Researcher: The target is an AsnC family transcriptional regulator: MVRAYVLITATAGKALEVVERLRSSPGVIHADAITGEYDVIAEVEAEDIAGIGRLVVERVQSNGVLKTITCLAVQ

The starting binder is a nanobody, numbered sequentially along its chain: EVQLVESGGGVVQPGGSLRLSCAASGFTLSKYFMYWYRQAAGIERELIAAISTDGSTDYVDSVKGRFTISRDNSENTMYLQMNSLRAEDTGLYYCARLVILSSESRVQLYFTLSWGQGTLVTVSS

In silico complex, binder last:
Amino acid sequence: MVRAYVLITATAGKALEVVERLRSSPGVIHADAITGEYDVIAEVEAEDIAGIGRLVVERVQSNGVLKTITCLAVQ
Amino acid sequence: EVQLVESGGGVVQPGGSLRLSCAASGFTLSKYFMYWYRQAAGIERELIAAISTDGSTDYVDSVKGRFTISRDNSENTMYLQMNSLRAEDTGLYYCARLVILSSESRVQLYFTLSWGQGTLVTVSS
């Protein structure tokens, strides 16, 4: 299993909507609206890095999301 | 150079069938997650089907049972068999490849899709 943190820039006023959608998505462990440079952070997991990529493009990058950056968890 | 070229679109009556092709060059298609998306006028592109590196497939509910994604590795080509077509299936159909980009000086990953130019499907009487 591979874990990653996805930093998300949301469309203005959509951060909580994005969080709610992500919290119900398979493969998303946690999602929170946050302060700072990004609007939402999500913790995700998959079998491998390509699986993280699939989850990001299929489930994260949809309505309300302008940009994502993915940081792999080092363990 | 990486290229994706869609073909097989056309005009068809409701209830009809079409088979779309996505010819890939510059990479081995079976080594990547591949997708079909569609875009109706005035709407964002929507995911409709996916095929994984191991050949497993997934579909959105609106096309389940009607559309079949497949690939032919010897021809480096992906297909979308579309049956029982409806007016709401009208749109521009794109194939896409999952792409991983990384910064040279950072361990940050950017996941995105590489797209073809699309092929038009019109379902009308």
């Amino acid at each position: 299993m591979v874990r990653a943190y996805v930093l998300i820039t949301a469309t203005a006023g959509k951060a909580l909507e994005v969080v709610e959608r992500l919290r119900s998505s398979p493969g998303v462990i946690h999602a929170d609206a946050i302060t700072g440079e990004y609007d939402v952070i999500a913790e995700v997991e998959a079998e491998d890095i390509a699986g993280i990529g699939r989850l990001v493009v299929e489930r994260v990058q949809s309505n309300g999301v302008l940009k994502t950056i993915t940081c792999l968890a080092v363990q | 150079e990486v290229q994706l070229v869609e073909s097989g679109g056309g005009v068809v009556q409701p209830g009809g069938s079409l088979r779309l092709s996505c010819a890939a060059s510059g990479f081995t298609l079976s080594k990547y997650f591949m997708y079909w998306y569609r875009q109706a006028a005035g709407i964002e592109r929507e995911l409709i089907a996916a095929i994984s590196t191991d050949g497993s497939t997934d579909y959105v509910d609106s096309v389940k049972g009607r559309f079949t994604i497949s690939r032919d590795n010897s021809e480096n080509t992906m297909y979308l068999q579309m049956n029982s077509l409806r007016a709401e299936d009208t749109g521009l159909y794109y194939c896409a490849r999952l792409v991983i980009l990384s910064s040279e000086s950072r361990v940050q990953l950017y996941f995105t899709l590489s797209w073809g130019q699309g092929t038009l499907v019109t379902v009308s009487s």

Where do they meet?

Modeller: Structures and binding outcomes here are all predicted, never measured. On the target's helical face, binder Phe33, Tyr35 and Leu98 cover the stretch from Ala50 to Glu58, while binder Ser52 and Asp58 make polar contacts with Arg54. The binder's CDR3 loop follows the target strand at Ile69 to Leu72, tucking its Phe111 between strand and helix.

Researcher: Does the S103L variant bind more tightly or more loosely than this starting baseline?

Modeller: Neither; it is predicted to bind about as well. Neither serine nor leucine makes steady target contact from this CDR3 position, and the baseline stays.

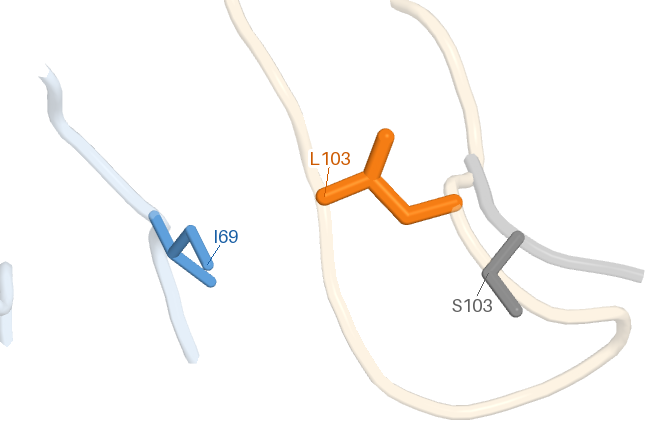
S103L near target Ile69, with the old side chain gray, the new one orange and target residues blue. Only one of the repeated predictions is pictured each time, with dashes for its possible hydrogen bonds; the text counts only contacts that most of the models share.

Researcher: Is F33P a stronger or weaker binder?

Modeller: Weaker, in the prediction. Phe33 in CDR1 rests against target Ala50 and Arg54, and the variant has no reliable placement. Proline removes the aromatic surface and restricts the backbone; either could matter.

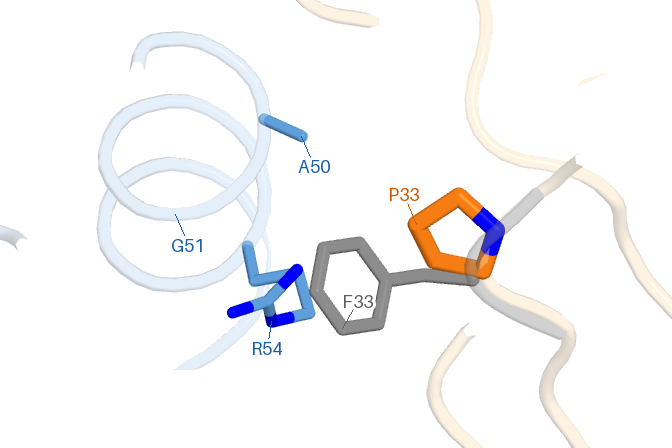
F33P beside target Ala50, Gly51 and Arg54.

Researcher: Is binding lost with F33H, D58H, L98Y and F111L together?

Modeller: Yes, predicted binding declines. The mutations replace the salt-bridge partner of target Arg54 and three hydrophobic residues lying against the helix. The resulting pose is uncertain, and no single mutation can be blamed.

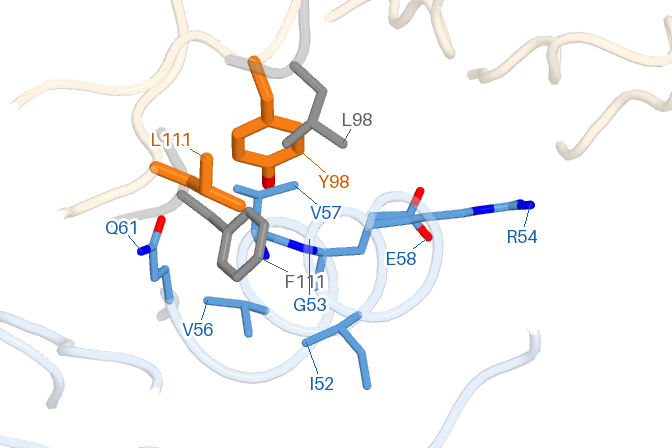
F111L and L98Y overlaid on the earlier pose, near target Gly53, Val56 and Val57.

Researcher: S56R, I100P, L109Y and Y110D: good or bad for binding?

Modeller: Bad; computed binding drops. Binder Ser56 and Ile100 have little or no target contact, whereas Leu109 and Tyr110 lie along the target strand. The variant cannot be placed reliably, so the cause stays open.

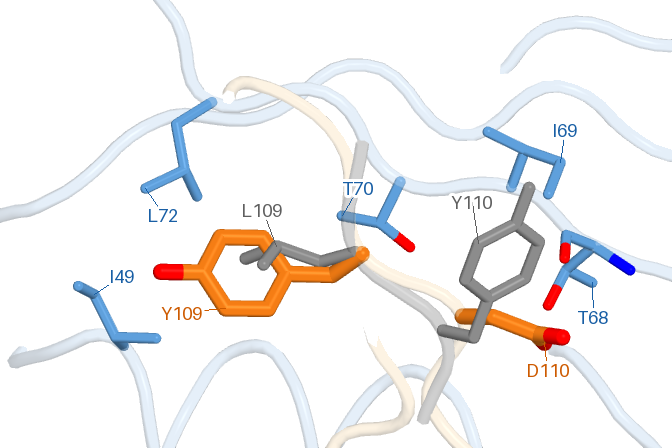
L109Y and Y110D beside target Ile69, Thr70 and Leu72.

Researcher: Describe the change in affinity from binder mutations F33Q, A50K, L98T and F111T.

Modeller: Predicted affinity falls. Three hydrophobic contacts with the helix turn polar, and lysine replaces an alanine that grazes target Arg54 and Glu58. Lost packing is plausible, but there is no dependable pose to confirm it.

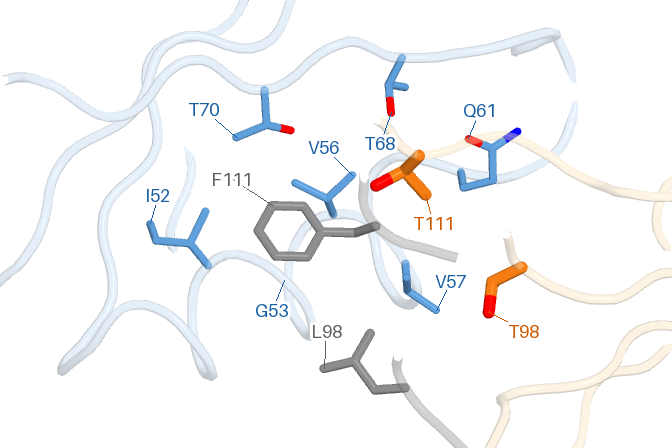
F111T and L98T near target Ile52, Gly53, Val56 and Val57.

Researcher: Does V107G bind more tightly or more loosely?

Modeller: More tightly, by prediction, and it becomes the baseline. Val107 in CDR3 only brushes target Thr70, and glycine makes no steady contact. The contacts don't explain the gain, though glycine may let the loop settle more comfortably.

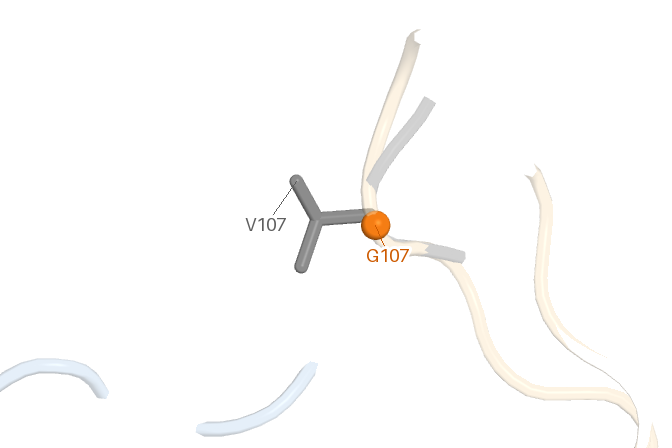
V107G, with no target residue close enough to draw.

Researcher: Is Y35E stronger or weaker than that baseline?

Modeller: Far weaker, as modelled. Tyr35 in CDR1 lies against target Val57 and Glu58 and hydrogen-bonds to the latter. The variant's pose is unresolved, but glutamate removes the ring and probably repels target Glu58.

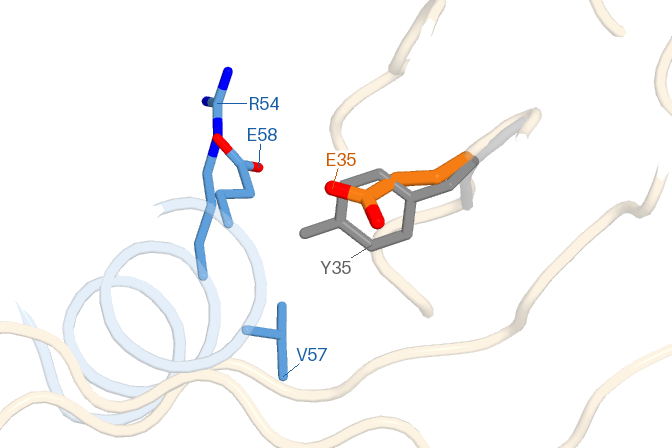
Y35E overlaid on the earlier pose, beside target Arg54, Val57 and Glu58.

Researcher: Is binding lost with D58Y, L98V, L109F and F111S?

Modeller: Yes, predicted binding declines sharply, and no reliable pose emerges. Serine seems a poor substitute for binder Phe111 among target Ile49, Ile52 and Val56. However, the acid facing target Arg54 and two contacting leucines change too.

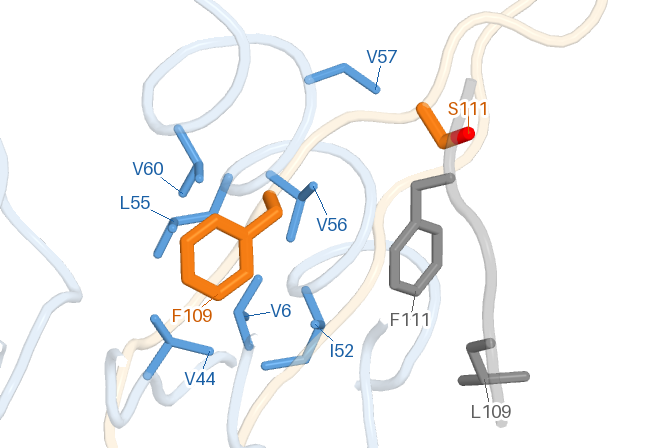
F111S and L109F overlaid on the earlier pose, with target Ile52, Leu55, Val56 and Val57.

Researcher: Y110F: good or bad for binding?

Modeller: Neither; predicted binding holds steady, and the baseline stays. Both rings rest on target Ile69, suggesting that the hydroxyl adds little at this CDR3 position.

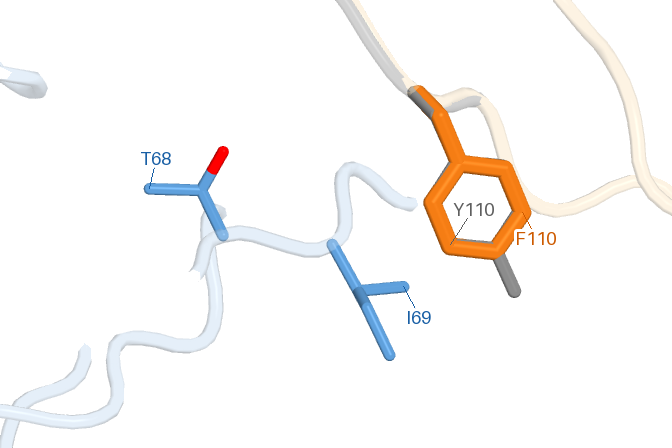
Y110F beside target Thr68 and Ile69.

Researcher: How does affinity change with L109Y alone?

Modeller: Predicted affinity rises, making this the baseline. Tyrosine keeps the backbone hydrogen bond to target Thr70 and the contact with Leu72, while trading packing on Thr70 for Ile49. Its longer reach may help it span strand and helix. Elsewhere, binder Ile100 meets target Ala50, and binder Ser52 regains its hydrogen bond to target Arg54.

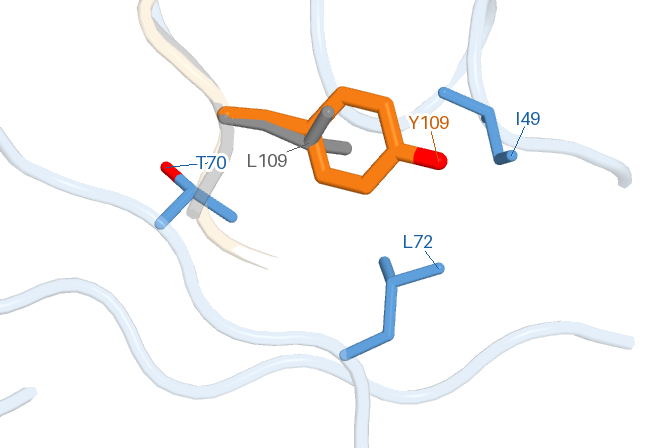
L109Y among target Ile49, Thr70 and Leu72.

Researcher: Does T112Y tighten or loosen binding?

Modeller: Neither; it is expected to bind about as well, so the baseline stays. Both side chains only skim target Val57 and Gln61 from CDR3, although binder Leu98 gains contact with target Arg54.

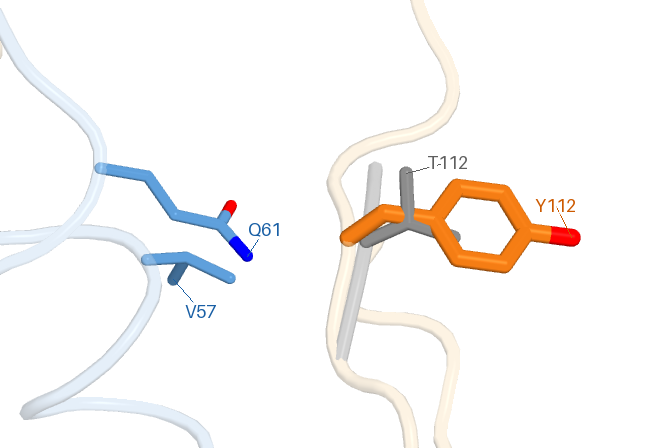
T112Y near target Val57 and Gln61.

Researcher: Is F33Y stronger or weaker?

Modeller: About on par in the prediction, leaving the baseline unchanged. Tyrosine preserves the ring's contacts with target Ala50 and Arg54, which probably explains the tolerance. Binder Leu113 loses contact with target Val57.

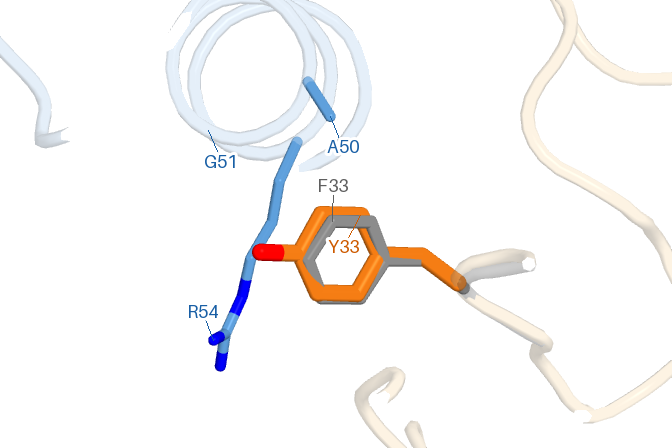
F33Y beside target Ala50, Gly51 and Arg54.

Researcher: Is binding lost with Y109F?

Modeller: Yes, modelled binding declines. Phenylalanine still touches target Ile49 and Leu72, keeps the backbone bond to Thr70 and even adds packing there. The hydroxyl appears useful, but the contacts don't show why.

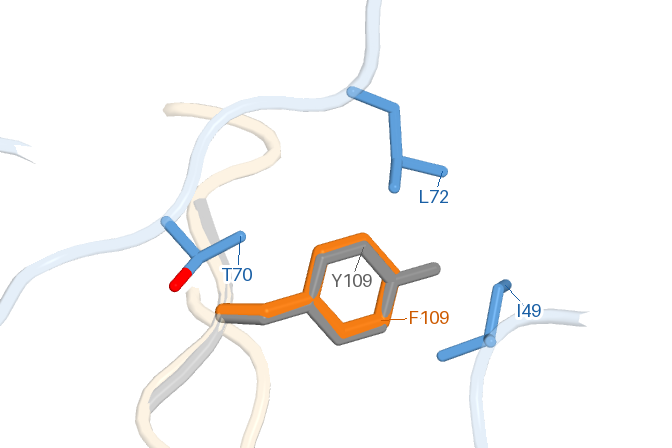
Y109F among target Ile49, Thr70 and Leu72.

Researcher: F33Y, S103L, Y110D and T112Y together: good or bad?

Modeller: Good; predicted affinity rises, and all four enter the baseline. Binder Tyr33 keeps target Arg54 but leaves Ala50. Binder Leu103 and Asp110 only graze the strand around target Ile69, and binder Tyr112 stays peripheral. Binder Glu44, in the framework, gains contact with target Asn63, and binder Leu98 with target Arg54, while binder Ser52 loses its hydrogen bond. Three of these mutations are neutral alone and Y110D is not isolated, so the credit belongs to the combination.

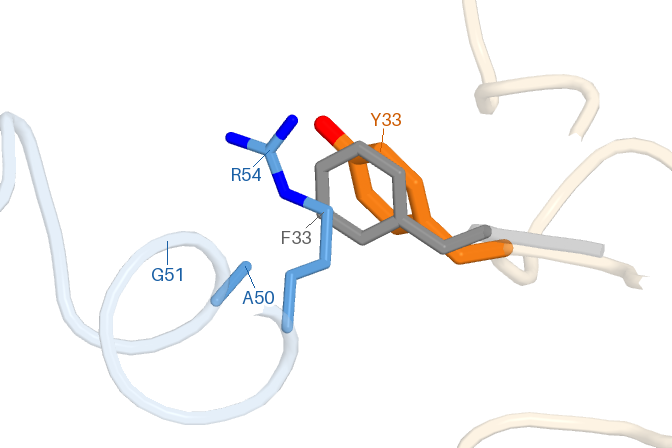
F33Y in the combined variant, beside target Ala50, Gly51 and Arg54.

Researcher: Describe the change in affinity from Y112G.

Modeller: Predicted affinity falls steeply. Both residues make only glancing contact with target Val57 and Gln61, but binder Leu98 loses target Arg54. Since threonine also serves here in earlier baselines, having a side chain may help hold CDR3 in shape.

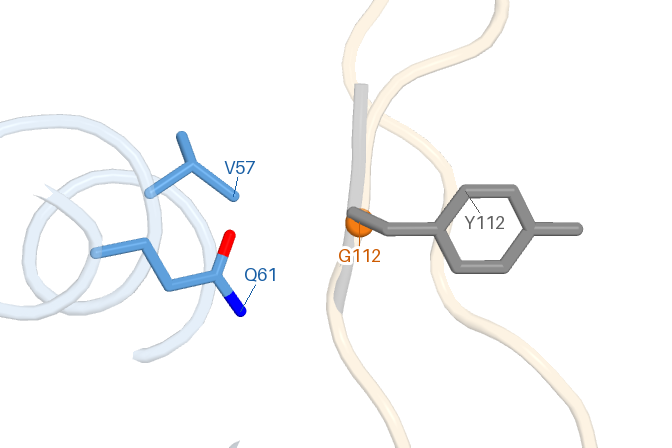
Y112G near target Val57 and Gln61.

Researcher: Does F111H bind more tightly or more loosely?

Modeller: Far more loosely, by prediction. Binder Phe111 nestles among target Ile49, Ile52, Gly53, Val56 and Thr70, with a backbone hydrogen bond to Gln61. The variant has no trustworthy pose; histidine is probably too small and polar for this largely hydrophobic pocket.

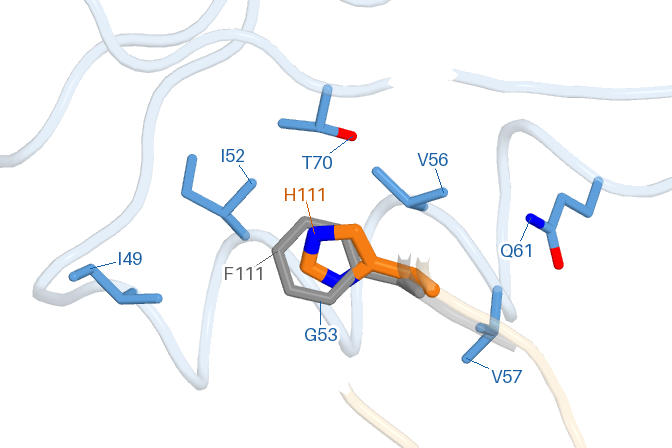
F111H with target Ile49, Ile52, Val56, Gln61 and Thr70.

Researcher: On the current baseline, is Y109F stronger or weaker?

Modeller: Weaker again, as computed. Contacts with target Ile49 and Leu72 and the backbone bond to Thr70 all persist. The preference for tyrosine thus holds in two backgrounds, still unexplained.

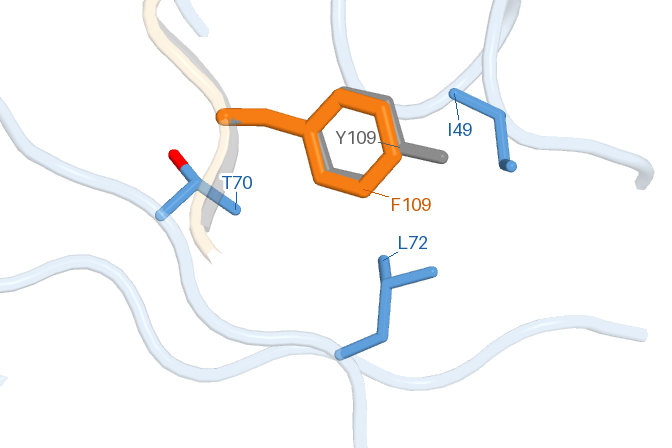
Y109F beside target Ile49, Thr70 and Leu72.

Researcher: Is binding lost with Y35T?

Modeller: Yes, predicted binding declines. Binder Tyr35 touches and hydrogen-bonds to target Glu58, whereas threonine, presumably too short, makes no steady contact. Binder Tyr33 picks up both interactions, apparently without making up the loss.

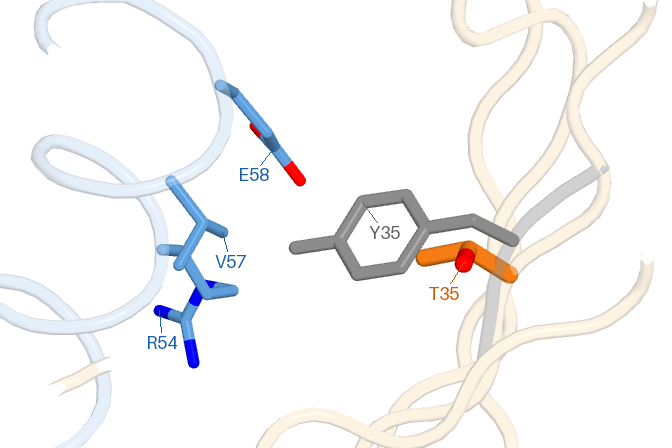
Y35T near target Arg54, Val57 and Glu58.

Researcher: Which design is best overall?

Modeller: The one carrying F33Y, S103L, V107G, L109Y, Y110D and T112Y. It is predicted to bind far better than the start, with a confidently modelled interface: EVQLVESGGGVVQPGGSLRLSCAASGFTLSKYYMYWYRQAAGIERELIAAISTDGSTDYVDSVKGRFTISRDNSENTMYLQMNSLRAEDTGLYYCARLVILSLESRGQYDFYLSWGQGTLVTVSS

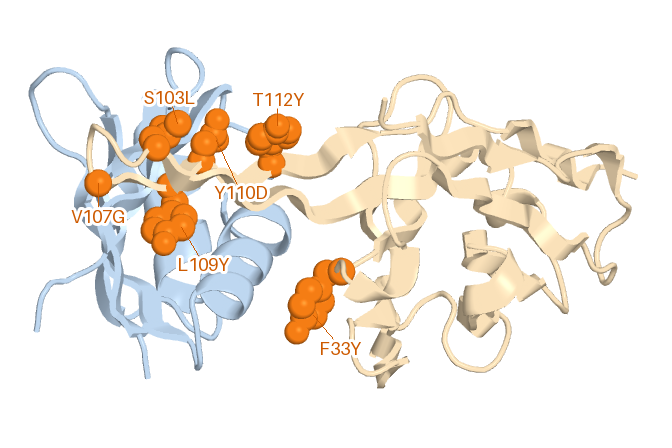
The whole final complex, with the target pale blue, the binder pale orange and side chains that differ from the start as orange spheres.

Researcher: What does this target want from a binder?

Modeller: The predictions favor three aromatic anchors on the binder: Phe111 in the hydrophobic pocket between helix and strand, Tyr109 reaching target Ile49 and Leu72 while its backbone pairs with Thr70, and Tyr35 hydrogen-bonding to target Glu58. Binder position 33 accepts phenylalanine or tyrosine against target Arg54. Binder Leu98 also covers the helix, though no variant isolates its contribution.

Within CDR3, the predictions favor glycine over valine at 107 but strongly disfavor it at 112, so even residues with little contact matter. Binder positions 103 and 110 look more permissive. The changes to avoid are proline at 33, an acidic or short side chain at 35, loss of the hydroxyl at 109, and a smaller, polar residue at 111.